# Reading a minibinder's interface with an archaeal response regulator

Target, an archaeal response regulator or one domain of it: MSEPTPLVVSVEDNPADVRLIEEGVAAVDRDIDFRVYNNGRNAIEQLTGDGGVPAESVQLVLLDLNIPGKSGLEILRYLRKDSELDAVPILTVSSSENPDDIRRVYESSANAYLTKPTDPDEFIQMITAAVRFWMPPISSSTTND

Starting binder, 63 residues in two helices: SAEEILKEFVKATRELNKAFRDYVRALKKNGPSKDSRKAYEAFTRAMEKIEVAEKELKKERAQ

Here is the predicted structure of the unmutated complex.
Amino acid sequence: MSEPTPLVVSVEDNPADVRLIEEGVAAVDRDIDFRVYNNGRNAIEQLTGDGGVPAESVQLVLLDLNIPGKSGLEILRYLRKDSELDAVPILTVSSSENPDDIRRVYESSANAYLTKPTDPDEFIQMITAAVRFWMPPISSSTTND
Amino acid sequence: SAEEILKEFVKATRELNKAFRDYVRALKKNGPSKDSRKAYEAFTRAMEKIEVAEKELKKERAQ
């Protein structure tokens, strides 16, 4: 009857960054579930296996390219091959501004490459803006054409 | 071509991150203002460019 609560998934191992991402998501004026995985192998198992995460509830993935277990590119490619998750927006988050890193994530069908700000308030606000853009509010289909 | 589309991704990504920094800087200086709104609009335009490039890349790969 009611729609499932949208779920934002973060794959991130740095506890300080996890808190900033969580704050950014919470600042969106919507009811949003948030889950974090600090290991790439565990993220894949939970999102694509019998880990209990309903694939249909996942509306956005925030993926750190530099995490232990598996590289972020390997995780991105794996998620894009999963038939239930292949259309879910994946935003990569990285300290790198290397053009080759940017090209590689887009070649693997990421939706955006976000550079981690060093300032905590900037980081929070970047996450909020990204969630708002890729996870728009539930809106009437009769808003402008 | 796929190569040209990937160059647009890199360009738009740099615009996105610059606009975001301008937005936060403007907010710190004066709070919500014409400057912060201008920067936010640049951010949304960069995000839209990325979305367009994504559609184009999907078309190239669907061959």
């Amino acid at each position: 009857m009611s729609e499932p609560t949208p779920l934002v998934v973060s794959v991130e191992d740095n506890p300080a960054d996890v808190r900033l991402i969580e704050e950014g998501v919470a600042a969106v004026d919507r009811d949003i579930d948030f889950r974090v995985y600090n290991n790439g192998r565990n993220a894949i198992e939970q999102l694509t296996g019998d880990g209990g995460v309903p694939a249909e509830s996942v509306q956005l993935v925030l993926l750190d390219l530099n995490i232990p277990g598996k590289s972020g590119l390997e995780i991105l490619r794996y998620l894009r091959k999963d038939s239930e998750l292949d259309a879910v927006p994946i935003l990569t988050v990285s300290s790198s501004e290397n053009p080759d890193d940017i090209r590689r994530v887009y070649e693997s069908s990421a939706n955006a490459y976000l550079t981690k700000p060093t300032d905590p308030d900037e980081f929070i606000q970047m996450i909020t803006a990204a969630v708002r853009f890729w996870m728009p509010p539930i809106s009437s289909s009769t808003t402008n054409d | 071509s796929a190569e040209e589309i990937l160059k647009e991704f890199v360009k738009a990504t740099r615009e996105l991150n610059k606009a975001f920094r301008d937005y936060v800087r403007a907010l710190k200086k004066n709070g919500p203002s014409k400057d912060s709104r201008k920067a936010y609009e640049a951010f949304t335009r960069a995000m839209e460019k990325i979305e367009v490039a994504e559609k184009e890349l999907k078309k190239e790969r669907a061959q």

The site spans two helical stretches of the target, one around I102, R103, Y106 and E107, the other from D121 to W134, along with the strand from A112 to T115 and nearby loops. Residues numbered up to 63 here are the binder's, and higher numbers are the target's.

All structures and binding effects are computed estimates, untested by experiment. Each variant is compared with the working design, the best so far, which at first is the starting binder.

## L16F+N17V

Binder L16 grazes target Y113 and L114, while N17 rests on T115 and hydrogen-bonds to its backbone. Does L16F+N17V weaken binding?

Prediction: Yes, greatly. The variant has no reliable bound arrangement. Valine's side chain cannot hydrogen-bond and phenylalanine may crowd the strand, so either could be responsible.

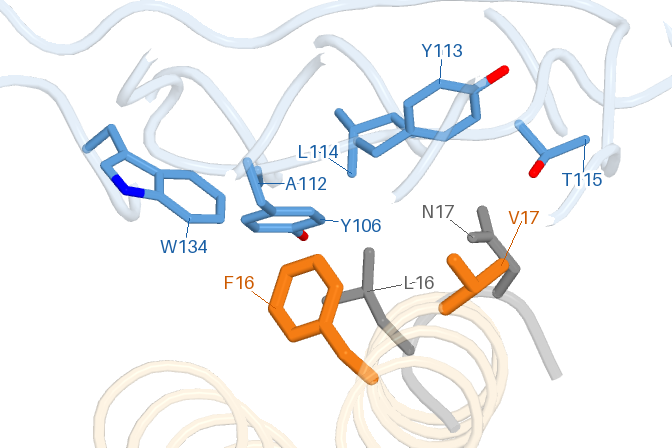
L16F+N17V, with old side chains gray, new ones orange, and target residues including Y113, L114 and T115 blue. These views use one predicted model apiece and draw its polar contacts as dashes; the discussion ignores those that don't recur across predictions.

## K7D

Binder K7, on the first helix, makes no lasting contact with the target. Does K7D make this a weaker binder?

Prediction: No, a stronger one. D7 forms a salt bridge with target R103, so the gain probably comes from offering that arginine an opposite charge. K7D joins the working design.

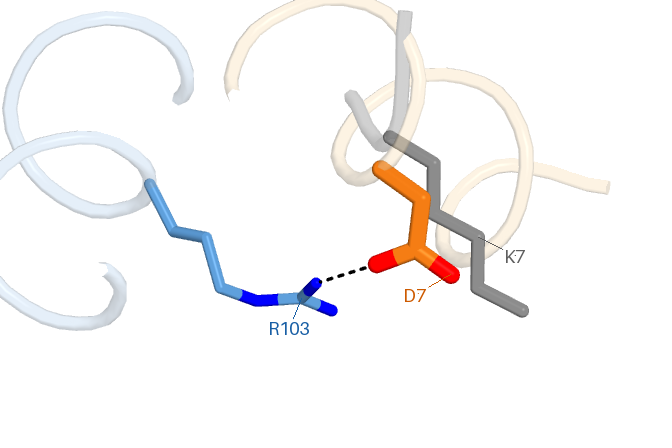
K7D beside target R103.

## F9L+F43I

Binder F9 lies against target Y106, and F43 against F133. Is the effect of F9L+F43I on affinity positive, negative, or null?

Prediction: Strongly positive. Both smaller side chains keep their partners, and binder L16, N17 and F20 now pack against target L114, although L6 loses Y106 and F20 loses Q125. Less bulk may let the binder settle closer to the strand. The mutations' separate contributions are unknown, and both are carried forward.

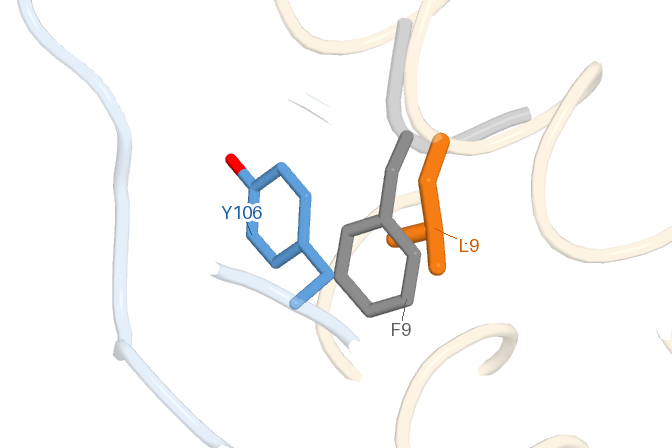
F9L beside target Y106.

## D7E+R25E

Binder D7 forms a salt bridge with target R103, and R25 forms another while lying against E122. Does D7E+R25E weaken binding?

Prediction: Yes, by a wide margin. Neither glutamate holds a target contact. Hydrogen bonds from T13 to Y106 and from N17 to the Y113 backbone also disappear, despite a new one from N17 to T115. E25 probably repels E122, and the longer E7 may fit R103 poorly.

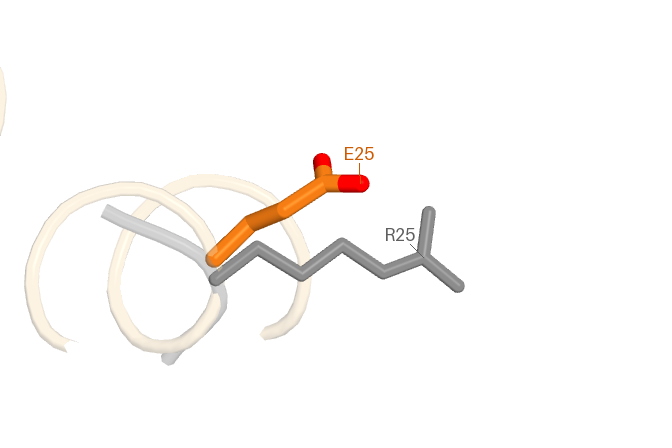
R25E, with the old binder laid onto the new pose and no target residue near enough to draw.

## L57M

Binder L57, on the second helix, only brushes target Y106 and E107. Does L57M make this a weaker binder?

Prediction: Yes, much weaker. M57 makes no persistent target contact. So small a contact change does not explain so large a loss.

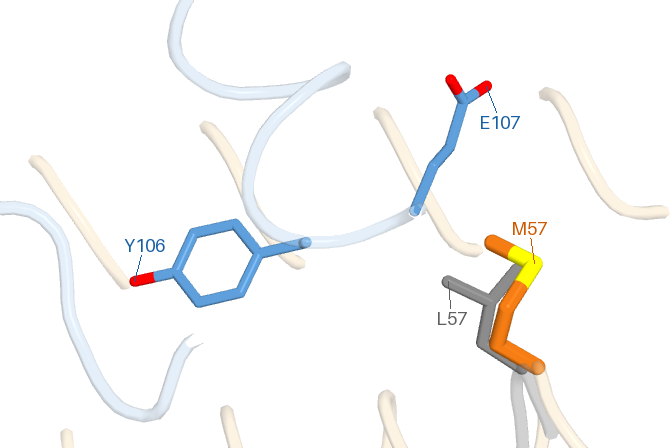
L57M with target Y106 and E107.

## L9Q+I50W

Binder L9 and I50, one from each helix, both press against target Y106. Is the effect of L9Q+I50W on affinity positive, negative, or null?

Prediction: Strongly negative. No dependable complex emerges. Polar glutamine may cover the tyrosine ring poorly, tryptophan may be too bulky beside it, or both.

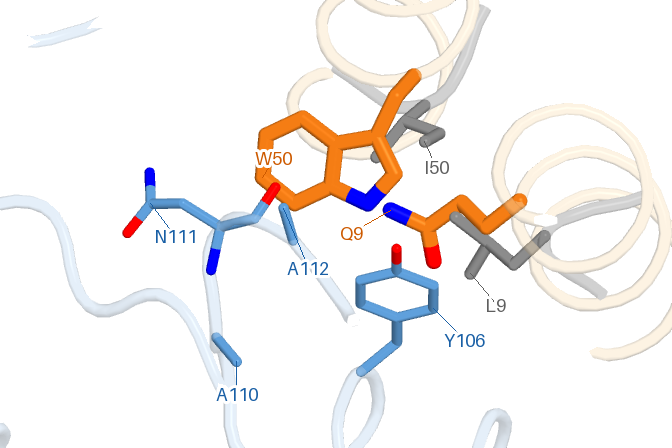
L9Q+I50W with target Y106, A110, N111 and A112.

## T13Y+E54Y

Binder T13 sits against target I102 and Y113 and hydrogen-bonds to Y106, which binder E54 also touches. Does T13Y+E54Y weaken binding?

Prediction: Yes, severely. The binder's placement becomes uncertain. Two added rings may overcrowd the space around Y106, though neither is tested alone.

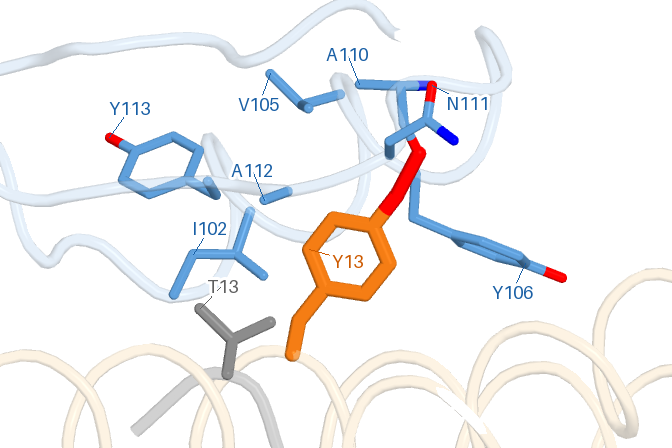
T13Y among target residues including I102, Y106 and Y113.

## K28M+M47A

Binder K28 forms a salt bridge with target D119, and M47 contacts F133 and W134. Does K28M+M47A make this a weaker binder?

Prediction: No, a stronger one. M28 trades the salt bridge for packing along D121, E122 and Q125. A47 still touches F133, and binder L16 now reaches W134. Methionine may suit the carbon-rich stems of those polar target side chains, while alanine may leave room for a closer fit. The pair enters the working design and shares the credit.

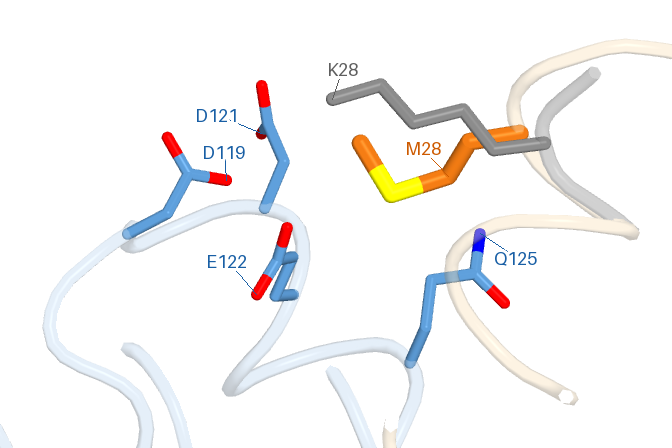
K28M with target D119, D121, E122 and Q125.

## V24L+R61L

Binder V24 nestles against target E122, Q125 and M126, and R61 forms a salt bridge with E107. Is the effect of V24L+R61L on affinity positive, negative, or null?

Prediction: Strongly negative. L24 keeps the same partners, but L61 holds none. Packing of R25 against E122 and M28 against D121 is also lost. The missing salt bridge may matter, and the larger L24 may displace its neighbors.

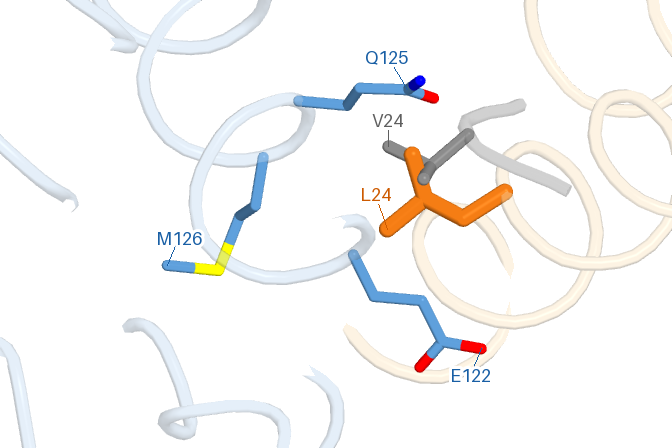
V24L with target E122, Q125 and M126.

## R25K+M28H

Binder R25 pairs with target E122, while M28 lies along D121, E122 and Q125. Does R25K+M28H weaken binding?

Prediction: Yes, it does. K25 keeps no stable contact, H28 only skims D121 and Q125, and V24 loses M126. Positive charge alone seems insufficient to hold E122, and a rigid ring may follow this surface less well than methionine.

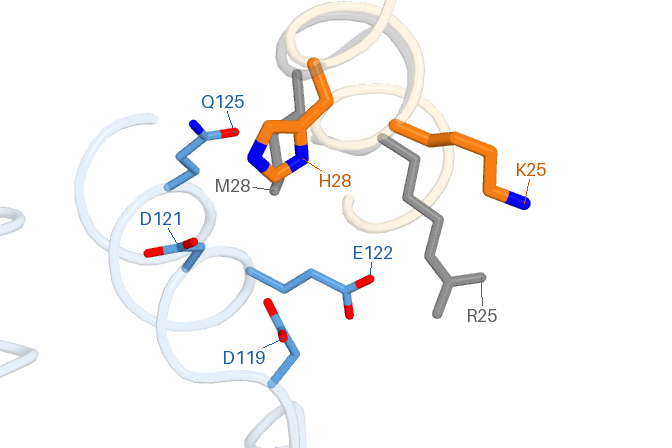
R25K+M28H with target D119, D121, E122 and Q125.

## L16M+L57H

Binder L16 leans on target W134, and L57 lightly touches Y106 and E107. Does L16M+L57H make this a weaker binder?

Prediction: Yes, weaker. Both replacements keep the same contacts, and binder R14 gains one with target P99, so the contacts leave this decline unexplained.

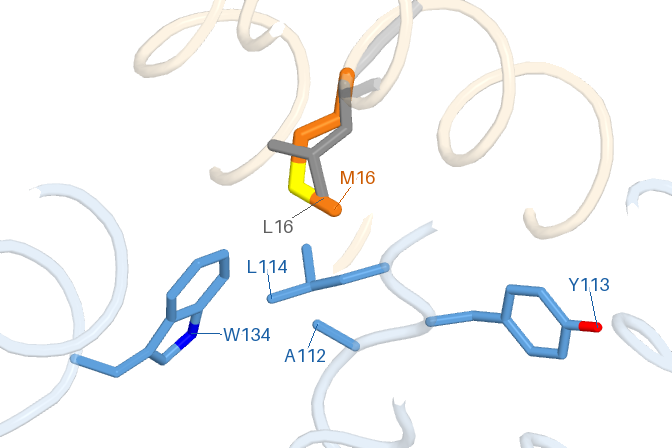
L16M with target A112, Y113, L114 and W134.

## A46S

Binder A46, on the second helix, has no regular partner on the target. Is the effect of A46S on affinity positive, negative, or null?

Prediction: About null. S46 has no partner either, which probably explains why the added hydroxyl matters little. The working design keeps alanine.

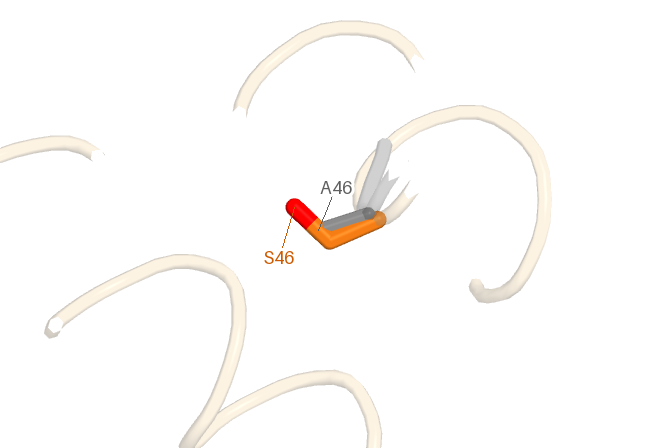
A46S, with no target residue near enough to draw.

## N17M

Binder N17 hydrogen-bonds to the backbone of target Y113 and T115 and packs against L114 and T115. Does N17M weaken binding?

Prediction: Yes, it does. M17 touches E97 and T115 without those hydrogen bonds, and F20 loses M126. The exposed strand backbone probably prefers asparagine's amide, which can both donate and accept hydrogen bonds.

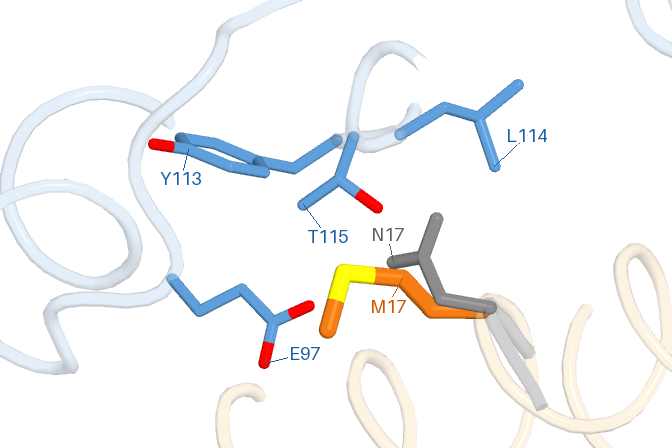
N17M with target E97, Y113, L114 and T115.

## L16R+Y40H

Binder L16 contacts target W134, and Y40 contacts the adjacent F133. Does L16R+Y40H make this a weaker binder?

Prediction: Yes, far weaker. Both new residues keep those partners, but N17 loses its L114 packing and its bond to the T115 backbone, and A47 loses F133. Added charge and polarity probably suit this aromatic patch poorly.

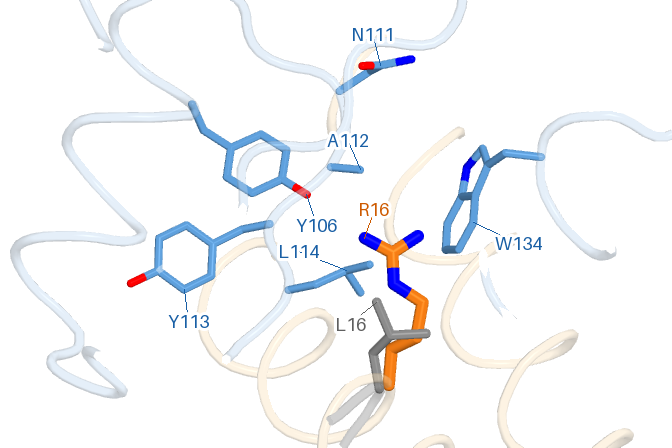
L16R among target residues including Y113, L114 and W134.

## I43V+L57K

Binder I43 rests against target F133, while L57 grazes Y106 and E107. Is the effect of I43V+L57K on affinity positive, negative, or null?

Prediction: Negative. V43 retains F133, and K57 hydrogen-bonds to S109 and the Y106 backbone, but F20 loses M126. The new bonds may not repay the loss of hydrophobic bulk at either position.

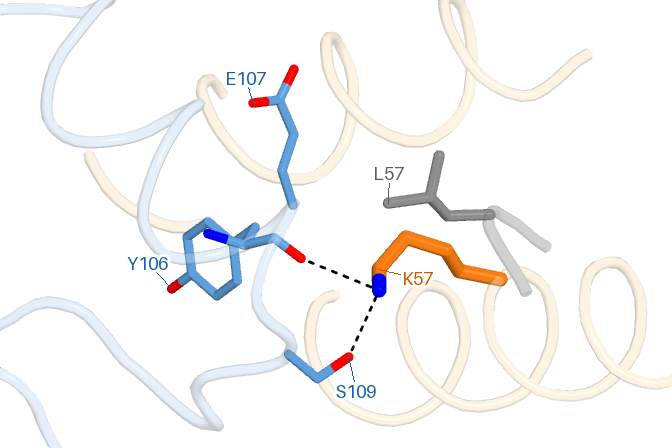
L57K with target Y106, E107 and S109.

## T13E+F20K

Binder T13 contacts target I102 and Y113 and hydrogen-bonds to Y106, while F20 lies among L114, M126, A129, A130 and W134. Does T13E+F20K weaken binding?

Prediction: Yes, drastically. No trustworthy binding mode remains. Both mutations put charges into largely nonpolar surroundings, where shedding water is probably costly.

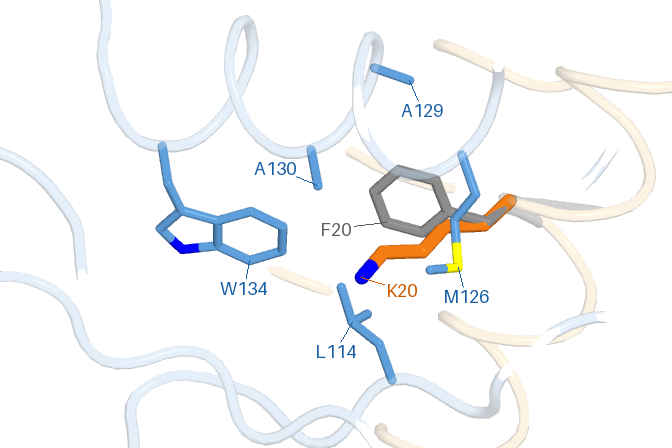
F20K laid onto the earlier design's pose, with target L114, M126, A129, A130 and W134.

## K7D+F9L+K28M+F43I+M47A

The best design of the series carries these five mutations. Its interface is modeled with confidence, and it is predicted to bind far better than the starting binder.

Final sequence: SAEEILDELVKATRELNKAFRDYVRALMKNGPSKDSRKAYEAITRAAEKIEVAEKELKKERAQ

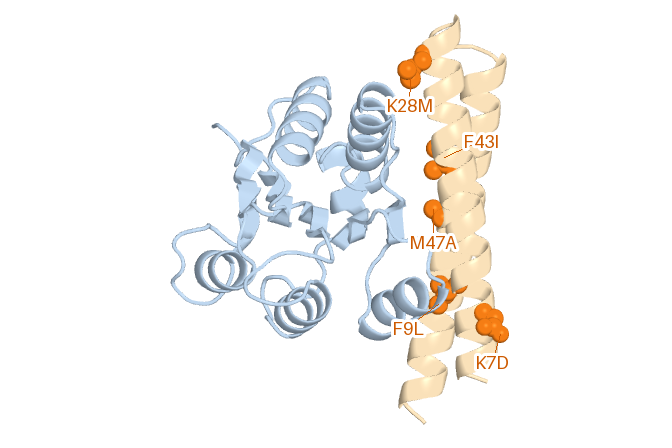
The whole final complex, with the target pale blue, the binder pale orange, and side chains that differ from the start as orange spheres.

## What does this target want from a binder?

The predictions favor a hydrophobic center with moderately sized side chains against the target's aromatic rings. Binder L9 and I50 cover target Y106, I43 and A47 join Y40 at F133, and L16 meets W134. Binder F20 supplies a larger ring for the patch around target L114 and M126.

Within that center, the favored polar residues are small and neutral: T13 for target Y106, and N17 for the strand backbone. At the edges, the models favor complementary charges, with binder D7 facing R103, R25 facing E122 and R61 facing E107, plus a flexible, nonpolar M28 along the target helix. Leucine is preferred at binder position 57, for reasons its contacts do not reveal.

The predictions argue against added aromatic bulk around Y106 and the strand, charges at binder positions 13, 16 and 20, and nonpolar replacements for N17. They also suggest caution with charge-preserving swaps at 7 and 25, since those variants lose the salt bridges. Most of these preferences rest on paired mutations, and those at binder positions 7, 17 and 57 also have support from single changes.